Reading a binder interface on a DUF503 domain-containing protein, one mutant at a time

What stands out on this surface is a lone arginine. It is the only basic residue at the site and the only one that sits in a helix. Nearly everything around it is strand, lined with small or greasy side chains, plus a couple of glutamates and a short loop. So a binder here has to cover a mostly hydrophobic sheet while finding something sensible to put beside one positive charge.

The target is a DUF503 domain-containing protein, and the sequence used is: MIGSLVLTLHLPESQSLKAKRQVVSSLTARMRRTFNIAVAEVDSLDSWQLAVIGVTCVSNDGRHAEQMLRKVADWVAEDGGGGEALLTRQDIELIRL

The binder is an 85-residue helical minibinder, which starts as: MIISKKTMKVIFTVLATAAEENSDENNKKLFESFKKLLDEDIDDKEALSDMKKFLNEASKEFDENFGELYKLFKKLIEKEEKELQ

Predicted structure:
């Protein structure tokens, strides 16, 4: 089973594409270390203040996959954004093979 | 289709990005070209075959975490290809 999470983030203090990329790169690196997940920016690559991050996981158990993805989203919303990235939307999908 | 085109693009982008980050400079231009498939419509057999081909080349760069994701995504692509026949 594959779990998919799409996070939409607002970066109100970012005033350049370089500044956005530094925030996103730091966030995704911390996400990988904290949760050991596959993560990348997947849309809005040219936006200074909008980031869309994709998170993917593999699990044998759909409840476990969904719970883990919700923990990732909660972490980003509470601590991971660090006031620099604000979570505005999250979309979870579970794919059975 | 079993999953949305958006979700297919998300999984593909995650894998392609991992391959790009782990590749040497000679291969980075190739993986940048592969990521342009993100702008294509993923609703025909040719697009699915192209995506699978590019990920096969990228798989040489995967660690254990991405390797398992790649295996499952490859199975998903093959299943979608059969549904189009």
């Amino acid at each position: 089973m594959i779990g998919s999470l799409v996070l939409t983030l607002h970066l109100p203090e970012s005033q350049s594409l370089k500044a956005k990329r530094q925030v996103v790169s730091s966030l995704t690196a911390r996400m990988r270390r904290t949760f050991n997940i596959a993560v990348a920016e997947v849309d809005s690559l040219d936006s200074w203040q909008l980031a869309v991050i994709g998170v993917t996981c593999v699990s044998n158990d759909g409840r476990h996959a969904e719970q883990m993805l919700r923990k990732v989203a909660d972490w980003v919303a509470e601590d991971g954004g660090g006031g620099e990235a604000l979570l505005t939307r999250q979309d979870i999908e579970l794919i059975r093979l | 289709m079993i999953i949305s085109k958006k979700t297919m693009k998300v999984i593909f982008t995650v894998l392609a990005t991992a391959a790009e980050e782990n590749s040497d400079e000679n291969n980075k231009k190739l993986f940048e070209s592969f990521k342009k498939l993100l702008d294509e419509d993923i609703d025909d057999k040719e697009a699915l075959s192209d995506m699978k081909k590019f990920l096969n080349e990228a798989s040489k760069e995967f660690d254990e975490n991405f390797g398992e994701l790649y295996k499952l995504f490859k199975k998903l692509i093959e299943k979608e290809e059969k549904e189009l026949q």

The arginine is Arg32 of the target. In the starting model, the binder's Glu21 forms a salt bridge with it. Helix 1 of the binder also runs Val10, Thr13, Val14 and Thr17 along the target's Val6, Val42, Ala38 and Ala40, while Thr7 hydrogen-bonds to the target's Glu93. Helix 4 supplies Phe66, Leu69, Leu72 and Leu76, which cover the target's Ala38, Ile2, Thr56, Val58 and Leu97. Both the structures and the binding effects below are computed, and nobody has yet checked them at the bench. Each mutant is compared with the parent sequence, meaning the best design up to that point, and replaces it only if it is predicted to bind better.

Following S4N, predicted binding to the target is unaltered, so the parent sequence stays. Ser4 is in the loop before helix 1 and has no lasting contact with the target. Asn4 reaches the target's Ile95 and rests against it. A polar amide gains little from a greasy neighbor, which may be why the extra contact doesn't register.

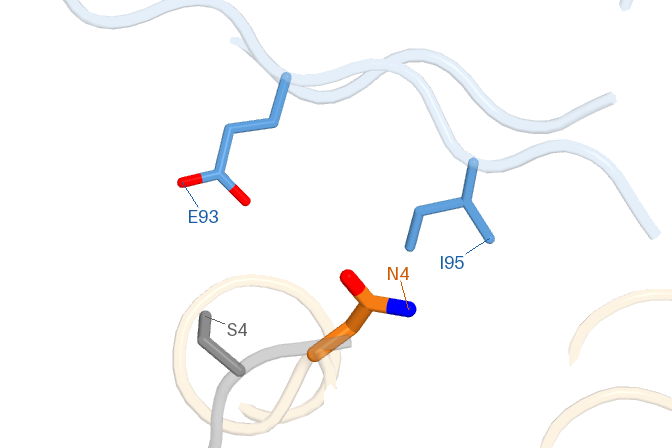
Close-up of S4N, with the old side chain in gray, the new one in orange, and the target's Glu93 and Ile95 in blue. Here and below, any dashes link polar atoms that lie close in one sampled model; the text goes by what most predictions agree on, which may be fewer bonds.

In silico, L72S should not alter affinity for the target, and the parent sequence is kept. Leu72, on helix 4, covers the target's Ile2, Val58 and Leu97. Ser72 keeps only Ile2, and the binder's Leu69 lets go of Ile2 as well. In exchange, the binder's Lys79 side chain hydrogen-bonds to the backbone of the target's Leu97. My inference is that this new polar contact offsets some of the lost hydrophobic cover.

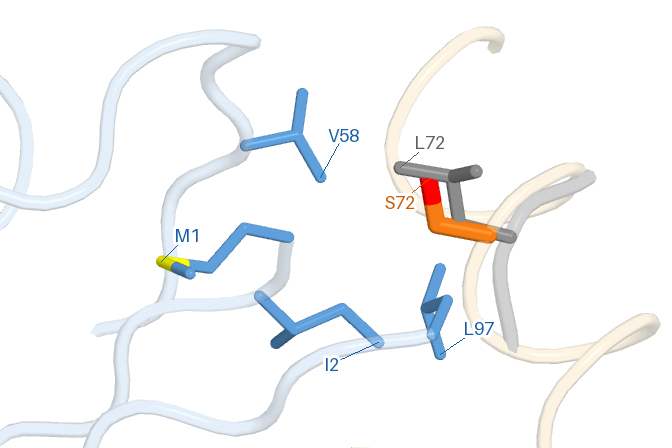
Close-up of L72S, with the target's Met1, Ile2, Val58 and Leu97.

The interaction between the target and the T13D and L69F double mutant is predicted to suffer, so it is not carried forward. Asp13 still lies against the target's Val42, as Thr13 does, and Phe69 still covers Ile2, Thr56 and Val58, as Leu69 does. The losses are elsewhere: the binder's Asn65 gives up its hydrogen bond to the target's Asn36, and Phe66 comes off Ala38, though Ile11 picks up Ser4. A negative charge set against a valine is a plausible part of the problem, but the two mutations can't be separated here.

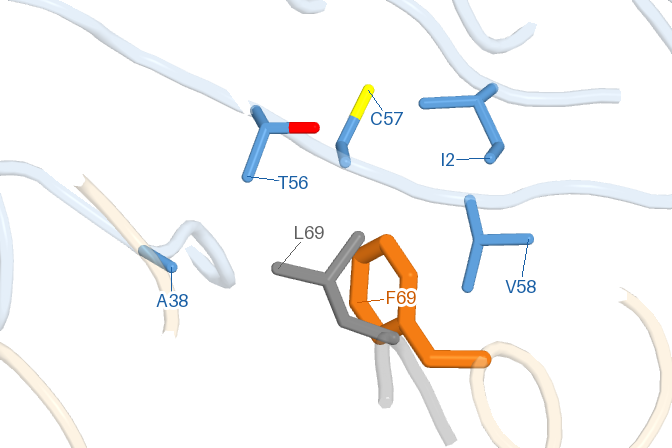
Close-up of L69F, with the target's Ile2, Ala38, Thr56, Cys57 and Val58.

With V14A and N65E together, the predicted affinity of the binder for the target falls, and the parent sequence stands. Val14 is on helix 1, against the target's Ala38, and Ala14 keeps that contact with a smaller side chain. Asn65, in the loop before helix 4, hydrogen-bonds to the target's Asn36, whereas Glu65 only grazes it. The lost hydrogen bond may matter, but so may the smaller side chain at 14, and this mutant doesn't say which.

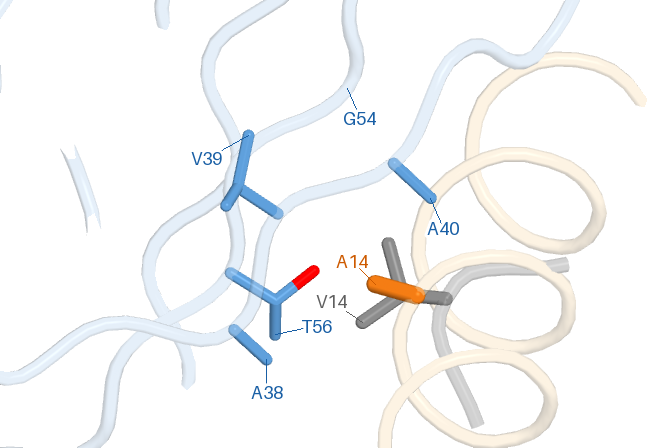
Close-up of V14A, with the target's Ala38, Val39, Ala40, Gly54 and Thr56.

Following V14T, predicted binding to the target is enhanced, and this mutant becomes the new parent sequence. Val14 touches only Ala38 of the target. Thr14 keeps Ala38, adds Val39 and Gly54, and hydrogen-bonds to Thr56, while the binder's Phe66 also comes to rest on Ile37. Threonine is about the size of valine but carries a hydroxyl, so it can probably satisfy a polar neighbor without giving up the hydrophobic contact.

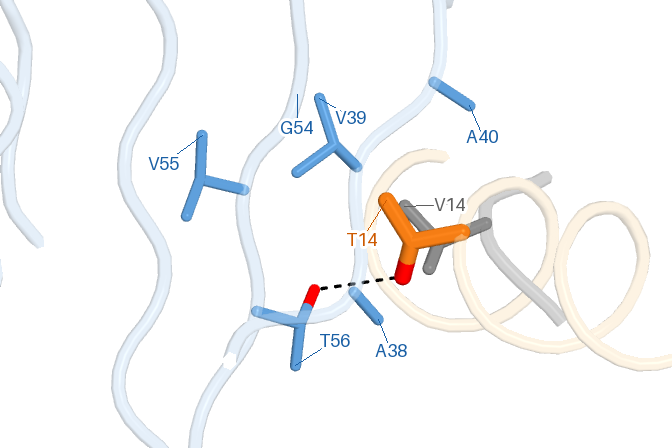
Close-up of V14T, with the target's Ala38, Val39, Ala40, Gly54, Val55 and Thr56.

In silico, F62H should lower affinity for the target, so the parent sequence, now with Thr14, is unchanged. Residue 62 is in a loop of the binder and has no lasting contact with the target as either phenylalanine or histidine. The one recorded change is indirect: the binder's Glu68 no longer lies against the target's Val58. That is thin evidence, and the contacts don't really explain the drop.

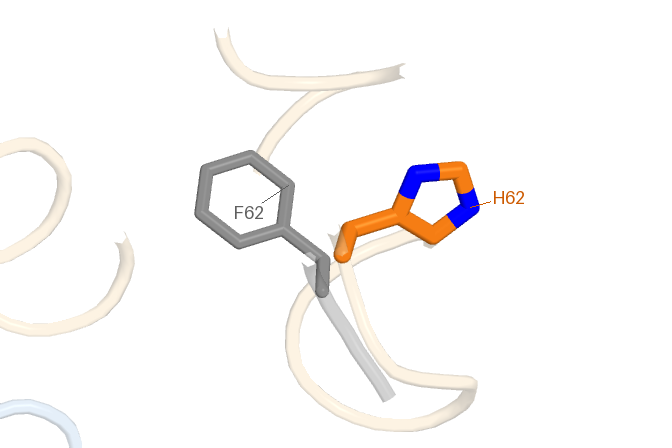
Close-up of F62H, where no target residue is close enough to be drawn.

The interaction between the target and the M8L and K75R double mutant is predicted to be unaffected, and neither mutation is kept. Residue 8, on helix 1, stays clear of the target either way. On helix 4, Lys75 merely brushes the target's Leu97, while Arg75 settles against it. Both are long and positively charged, so the swap changes little in chemical terms.

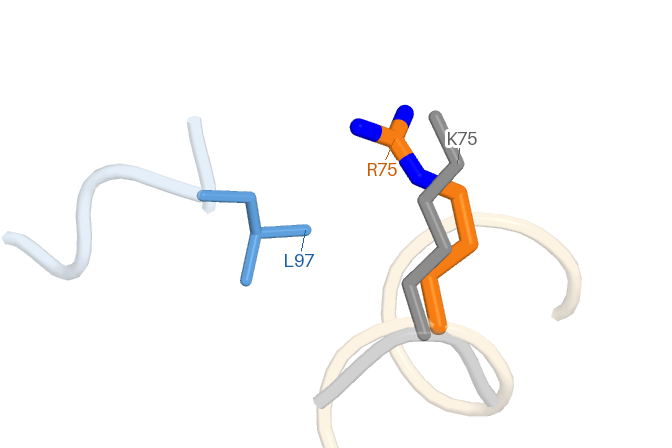
Close-up of K75R, with the target's Leu97.

With K9R, the predicted affinity of the binder for the target stays where it was, as does the parent sequence. Lys9, on helix 1, has only a passing contact with the target's Val42 and Asp43, and Arg9 has no lasting one. The positive charge is preserved, and such a marginal contact probably has little to lose.

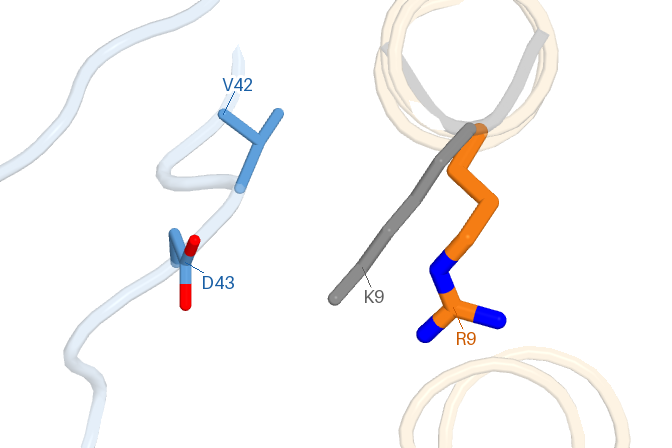
Close-up of K9R, with the target's Val42 and Asp43.

Following V10Y and L76R, predicted binding to the target is strongly reduced, and the parent sequence is retained. On helix 1, Val10 lies against the target's Val6 and Gly54. Tyr10 keeps Val6, adds Val42 and Asp43, and hydrogen-bonds to Asp43. On helix 4, Leu76 covers the target's Leu97, but Arg76 has no lasting contact. The binder's Ile11 also leaves Ile2 and Thr56, and Phe66 leaves Ile37. Tyrosine's new contacts clearly don't rescue the pair, though its own effect can't be read from this mutant.

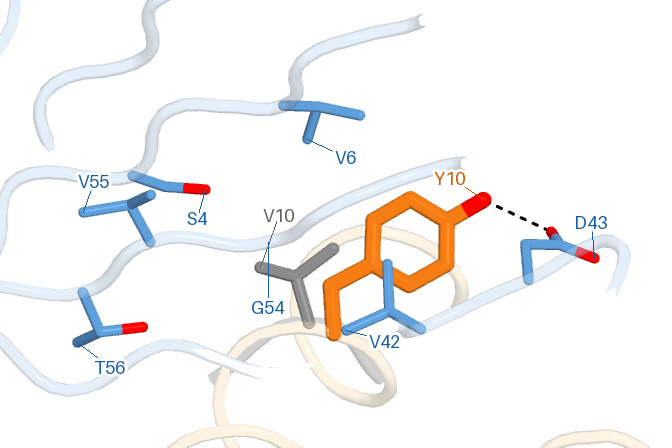
Close-up of V10Y, with the target's Ser4, Val6, Val42, Asp43, Gly54, Val55 and Thr56.

In silico, L72G and K79E together should lower affinity for the target, so the parent sequence holds. Leu72 covers the target's Met1, Ile2, Val58 and Leu97, while Gly72, with no side chain to offer, only skims Ile2 and Leu97. Lys79 has a faint contact with Leu97, and Glu79 has none. The binder's Glu68 comes off Val58 too. The earlier L72S mutant also gives up much of this cover with no predicted penalty, but it has Lys79 available to hydrogen-bond to Leu97. The fault therefore can't be pinned on position 72 alone.

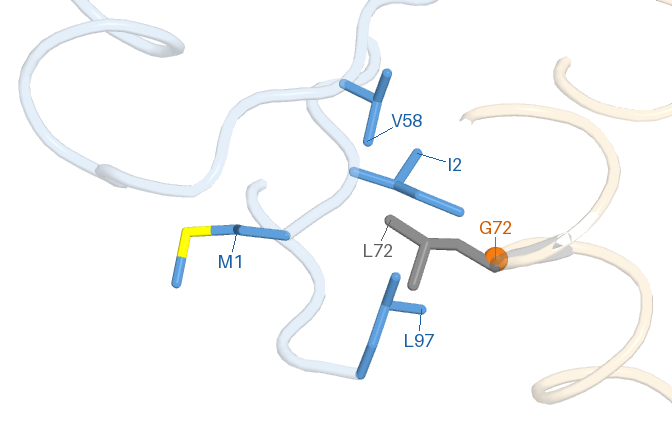
Close-up of L72G, with the target's Met1, Ile2, Val58 and Leu97.

The interaction between the target and the M1S and E61F double mutant is predicted to benefit greatly, and both mutations enter the parent sequence. Residue 1 is at the start of the binder and residue 61 is on helix 3, and neither has a lasting contact with the target before or after. The contacts don't explain a gain this large, and nothing here shows which mutation is responsible, or whether both are needed.

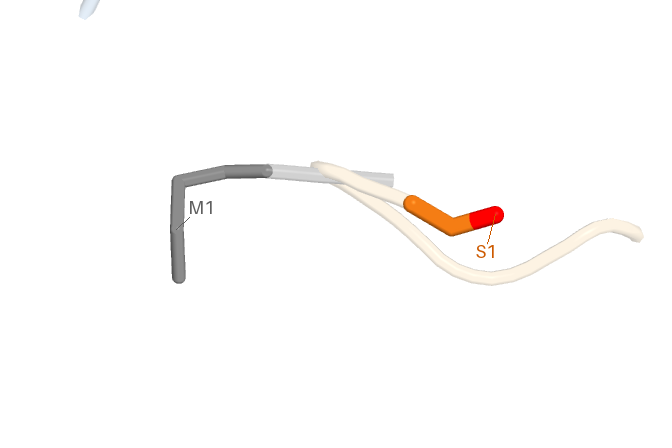
Close-up of M1S, with the old binder laid onto the new pose and no target residue close enough to be drawn.

With L76I, the predicted affinity of the binder for the target falls sharply, and the parent sequence is not replaced. Leu76 now lies against both Ile95 and Leu97 of the target, and Ile76 keeps only Leu97. The binder's Leu69 also loses Thr56, while Val10 gains Gly54. Leucine and isoleucine are equally greasy, so the likely issue is shape: the branch sits at a different point on the side chain.

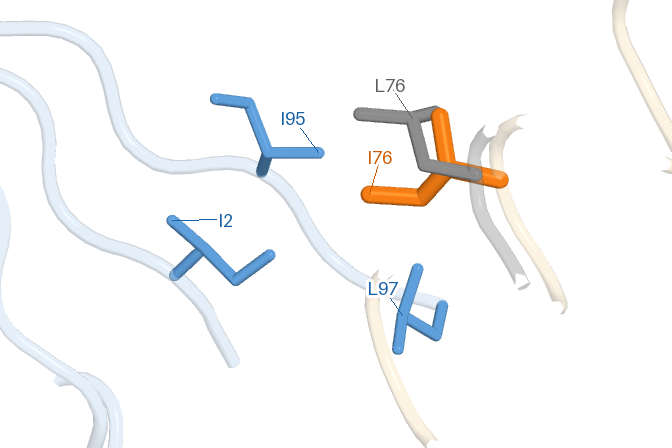
Close-up of L76I, with the target's Ile2, Ile95 and Leu97.

Following A18Y, predicted binding to the target is unaltered, and the parent sequence keeps its alanine. Residue 18 is on helix 1 but has no lasting contact with the target, whether small or large and aromatic. The binder's Asn65 does come away from the target's Asn36, apparently at no cost here.

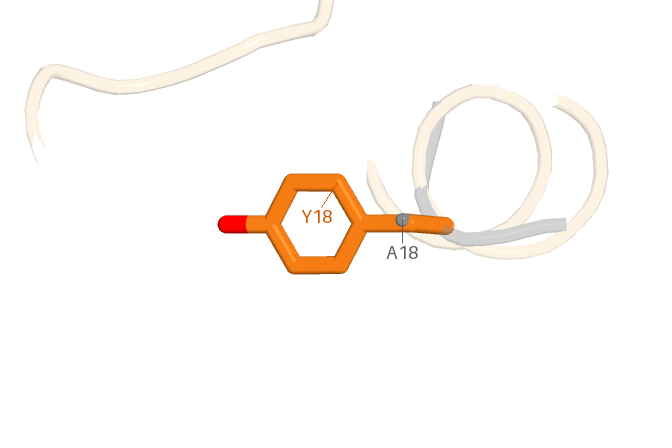
Close-up of A18Y, where no target residue is close enough to be drawn.

In silico, K9R, now tested in the newer parent sequence, should not alter affinity for the target, and lysine stays. Lys9 only skirts the target's Val42, and Arg9 loses even that. One positive charge replaces another, as in the earlier K9R mutant, with the same predicted result.

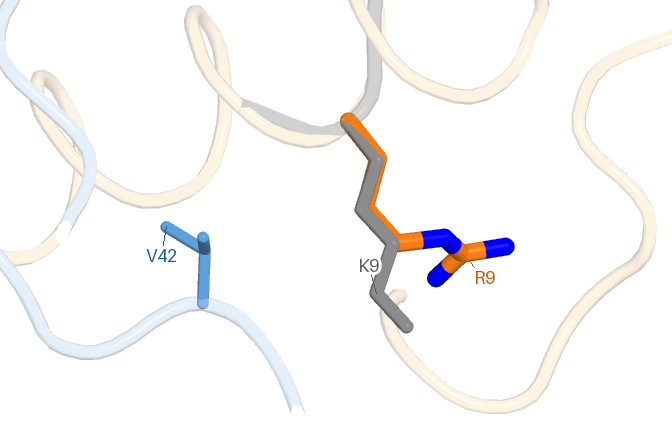
Close-up of K9R in the newer parent sequence, with the target's Val42.

The interaction between the target and the L76R variant is predicted to suffer badly, and the parent sequence keeps Leu76. Arg76 loses both Ile95 and Leu97, and the binder's Leu72 comes off Ile2, while Val10 gains Gly54. A charged side chain is a poor replacement for leucine beside greasy residues. This mutant also shows that L76R alone is enough for a large predicted loss, at least in this parent sequence. What V10Y contributes to the earlier pair remains open.

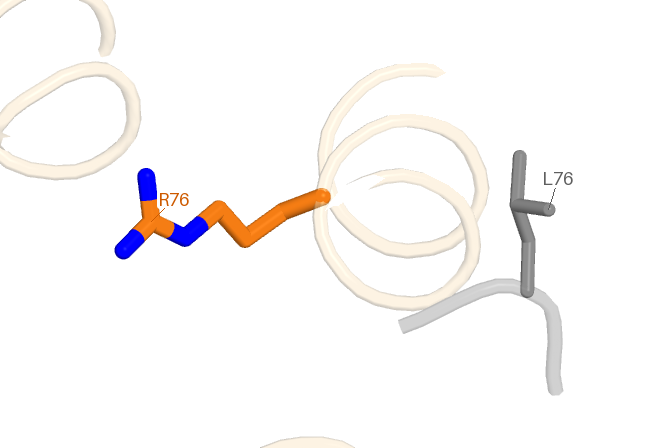
Close-up of L76R, with the old binder laid onto the new pose and no target residue close enough to be drawn.

With T13I, the predicted affinity of the binder for the target stays where it was, so the parent sequence does too. Thr13 and Ile13 both lie against the target's Val42 from helix 1. Isoleucine is greasier, but it reaches no new target residue, which probably explains the lack of gain.

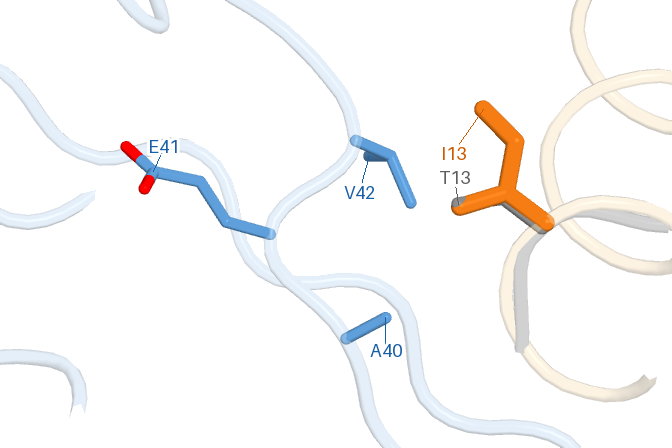
Close-up of T13I, with the target's Ala40, Glu41 and Val42.

Following F73L and K75R, predicted binding to the target is reduced, and the parent sequence is kept. On helix 4, residue 73 grazes the target's Ile2 and residue 75 grazes Leu97, both before and after, so the contacts offer no explanation. K75R also appears in the neutral pair with M8L, which casts some suspicion on the loss of the aromatic ring at 73, but doesn't prove it.

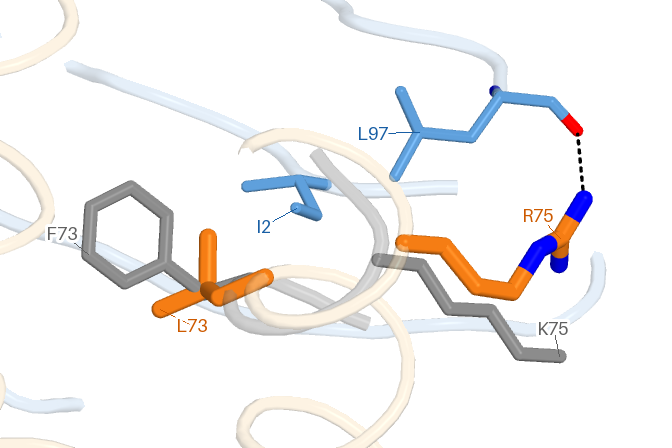
Close-up of F73L and K75R, with the target's Ile2 and Leu97.

In silico, K9M and L69V together should lower affinity for the target by a wide margin, and the parent sequence remains. Met9 loses the slight contact Lys9 has with Val42. On helix 4, Leu69 covers the target's Ile2, Thr56 and Val58, but Val69 holds only Val58. Valine is shorter, which could account for the lost cover. K9R gives up the same slight contact harmlessly, but it keeps the charge that K9M removes, so the blame isn't fully settled.

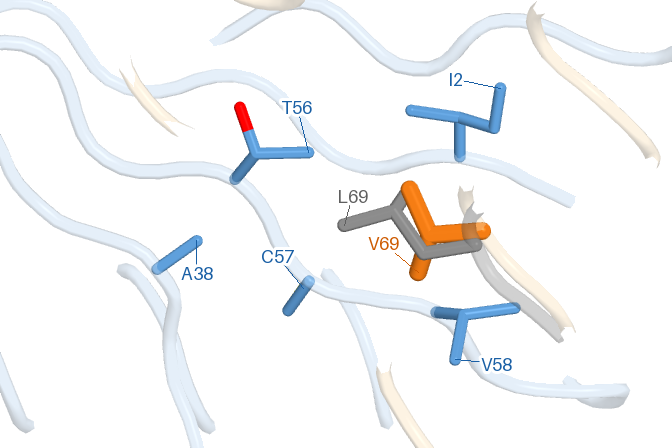
Close-up of L69V, with the target's Ile2, Ala38, Thr56, Cys57 and Val58.

The interaction between the target and the E21P and E68M double mutant is predicted to suffer, leaving the parent sequence as it is. Glu21, on helix 1, lies against the target's Arg32, and Pro21 has no lasting contact there. Met68, on helix 4, stays on Val58 just as Glu68 does, and Val10 gains Gly54. Losing a negative side chain beside Arg32 is the likelier cause, but E68M can't be excluded.

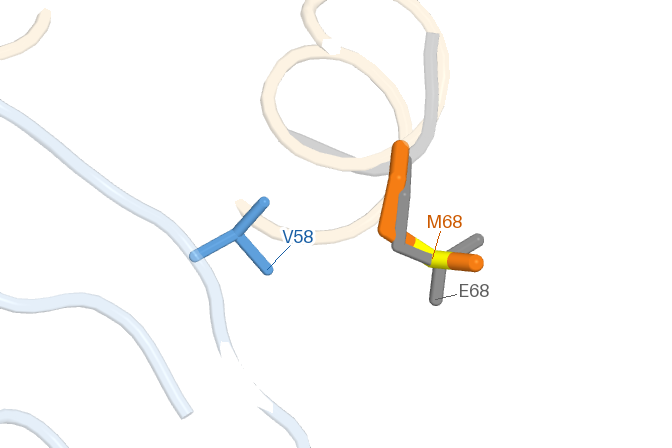
Close-up of E68M, with the target's Val58.

The best design overall is therefore the parent sequence carrying V14T, M1S and E61F, which is predicted to bind far better than the starting one: SIISKKTMKVIFTTLATAAEENSDENNKKLFESFKKLLDEDIDDKEALSDMKKFLNEASKFFDENFGELYKLFKKLIEKEEKELQ

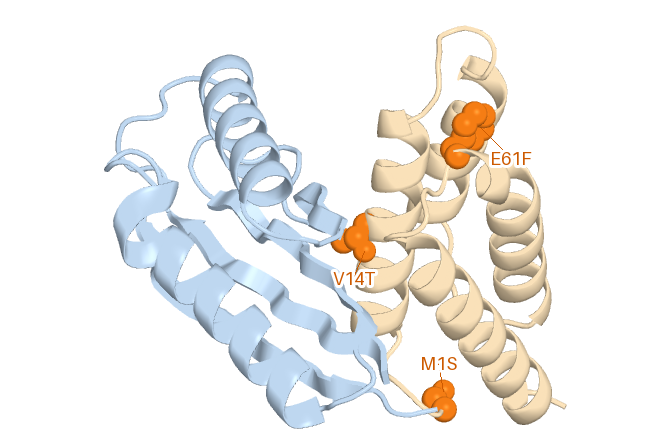
The whole final complex, with the target in pale blue, the binder in pale orange, and the side chains that differ from the start shown as orange spheres.

So what does this target seem to want? The predictions favor a greasy ridge on helix 4, and the clearest requirement is leucine at 76, against the target's Ile95 and Leu97. Isoleucine and arginine each cost a lot there on their own. Leucine at 69, over Ile2, Thr56 and Val58, also looks worth keeping, although its phenylalanine and valine replacements were only modeled alongside other mutations. Position 72 is more forgiving: leucine gives good cover, serine is tolerated, and glycine is doubtful because it came with K79E.

On helix 1, the predictions favor a side chain at 14 that is compact and can also hydrogen-bond. Threonine does both, against Ala38, Val39, Gly54 and Thr56. Position 13 accepts threonine or isoleucine beside Val42, while aspartate is best avoided, with the caveat that it was only seen with L69F. Keeping glutamate at 21 gives Arg32 an oppositely charged neighbor, and proline there is a risk, though it was paired with E68M. Val10, Ile11, Thr17 and Phe66 complete the surface, and Thr7 hydrogen-bonds to Glu93, but none of these has been tested by a mutation of its own.

Away from the interface, swapping Lys9 for arginine or Ala18 for tyrosine buys nothing. Positions without target contact can still matter, however: F62H is predicted to hurt, and M1S with E61F gives a large predicted gain that the contacts leave unexplained. The predictions favor keeping that pair together until each mutation is tested alone.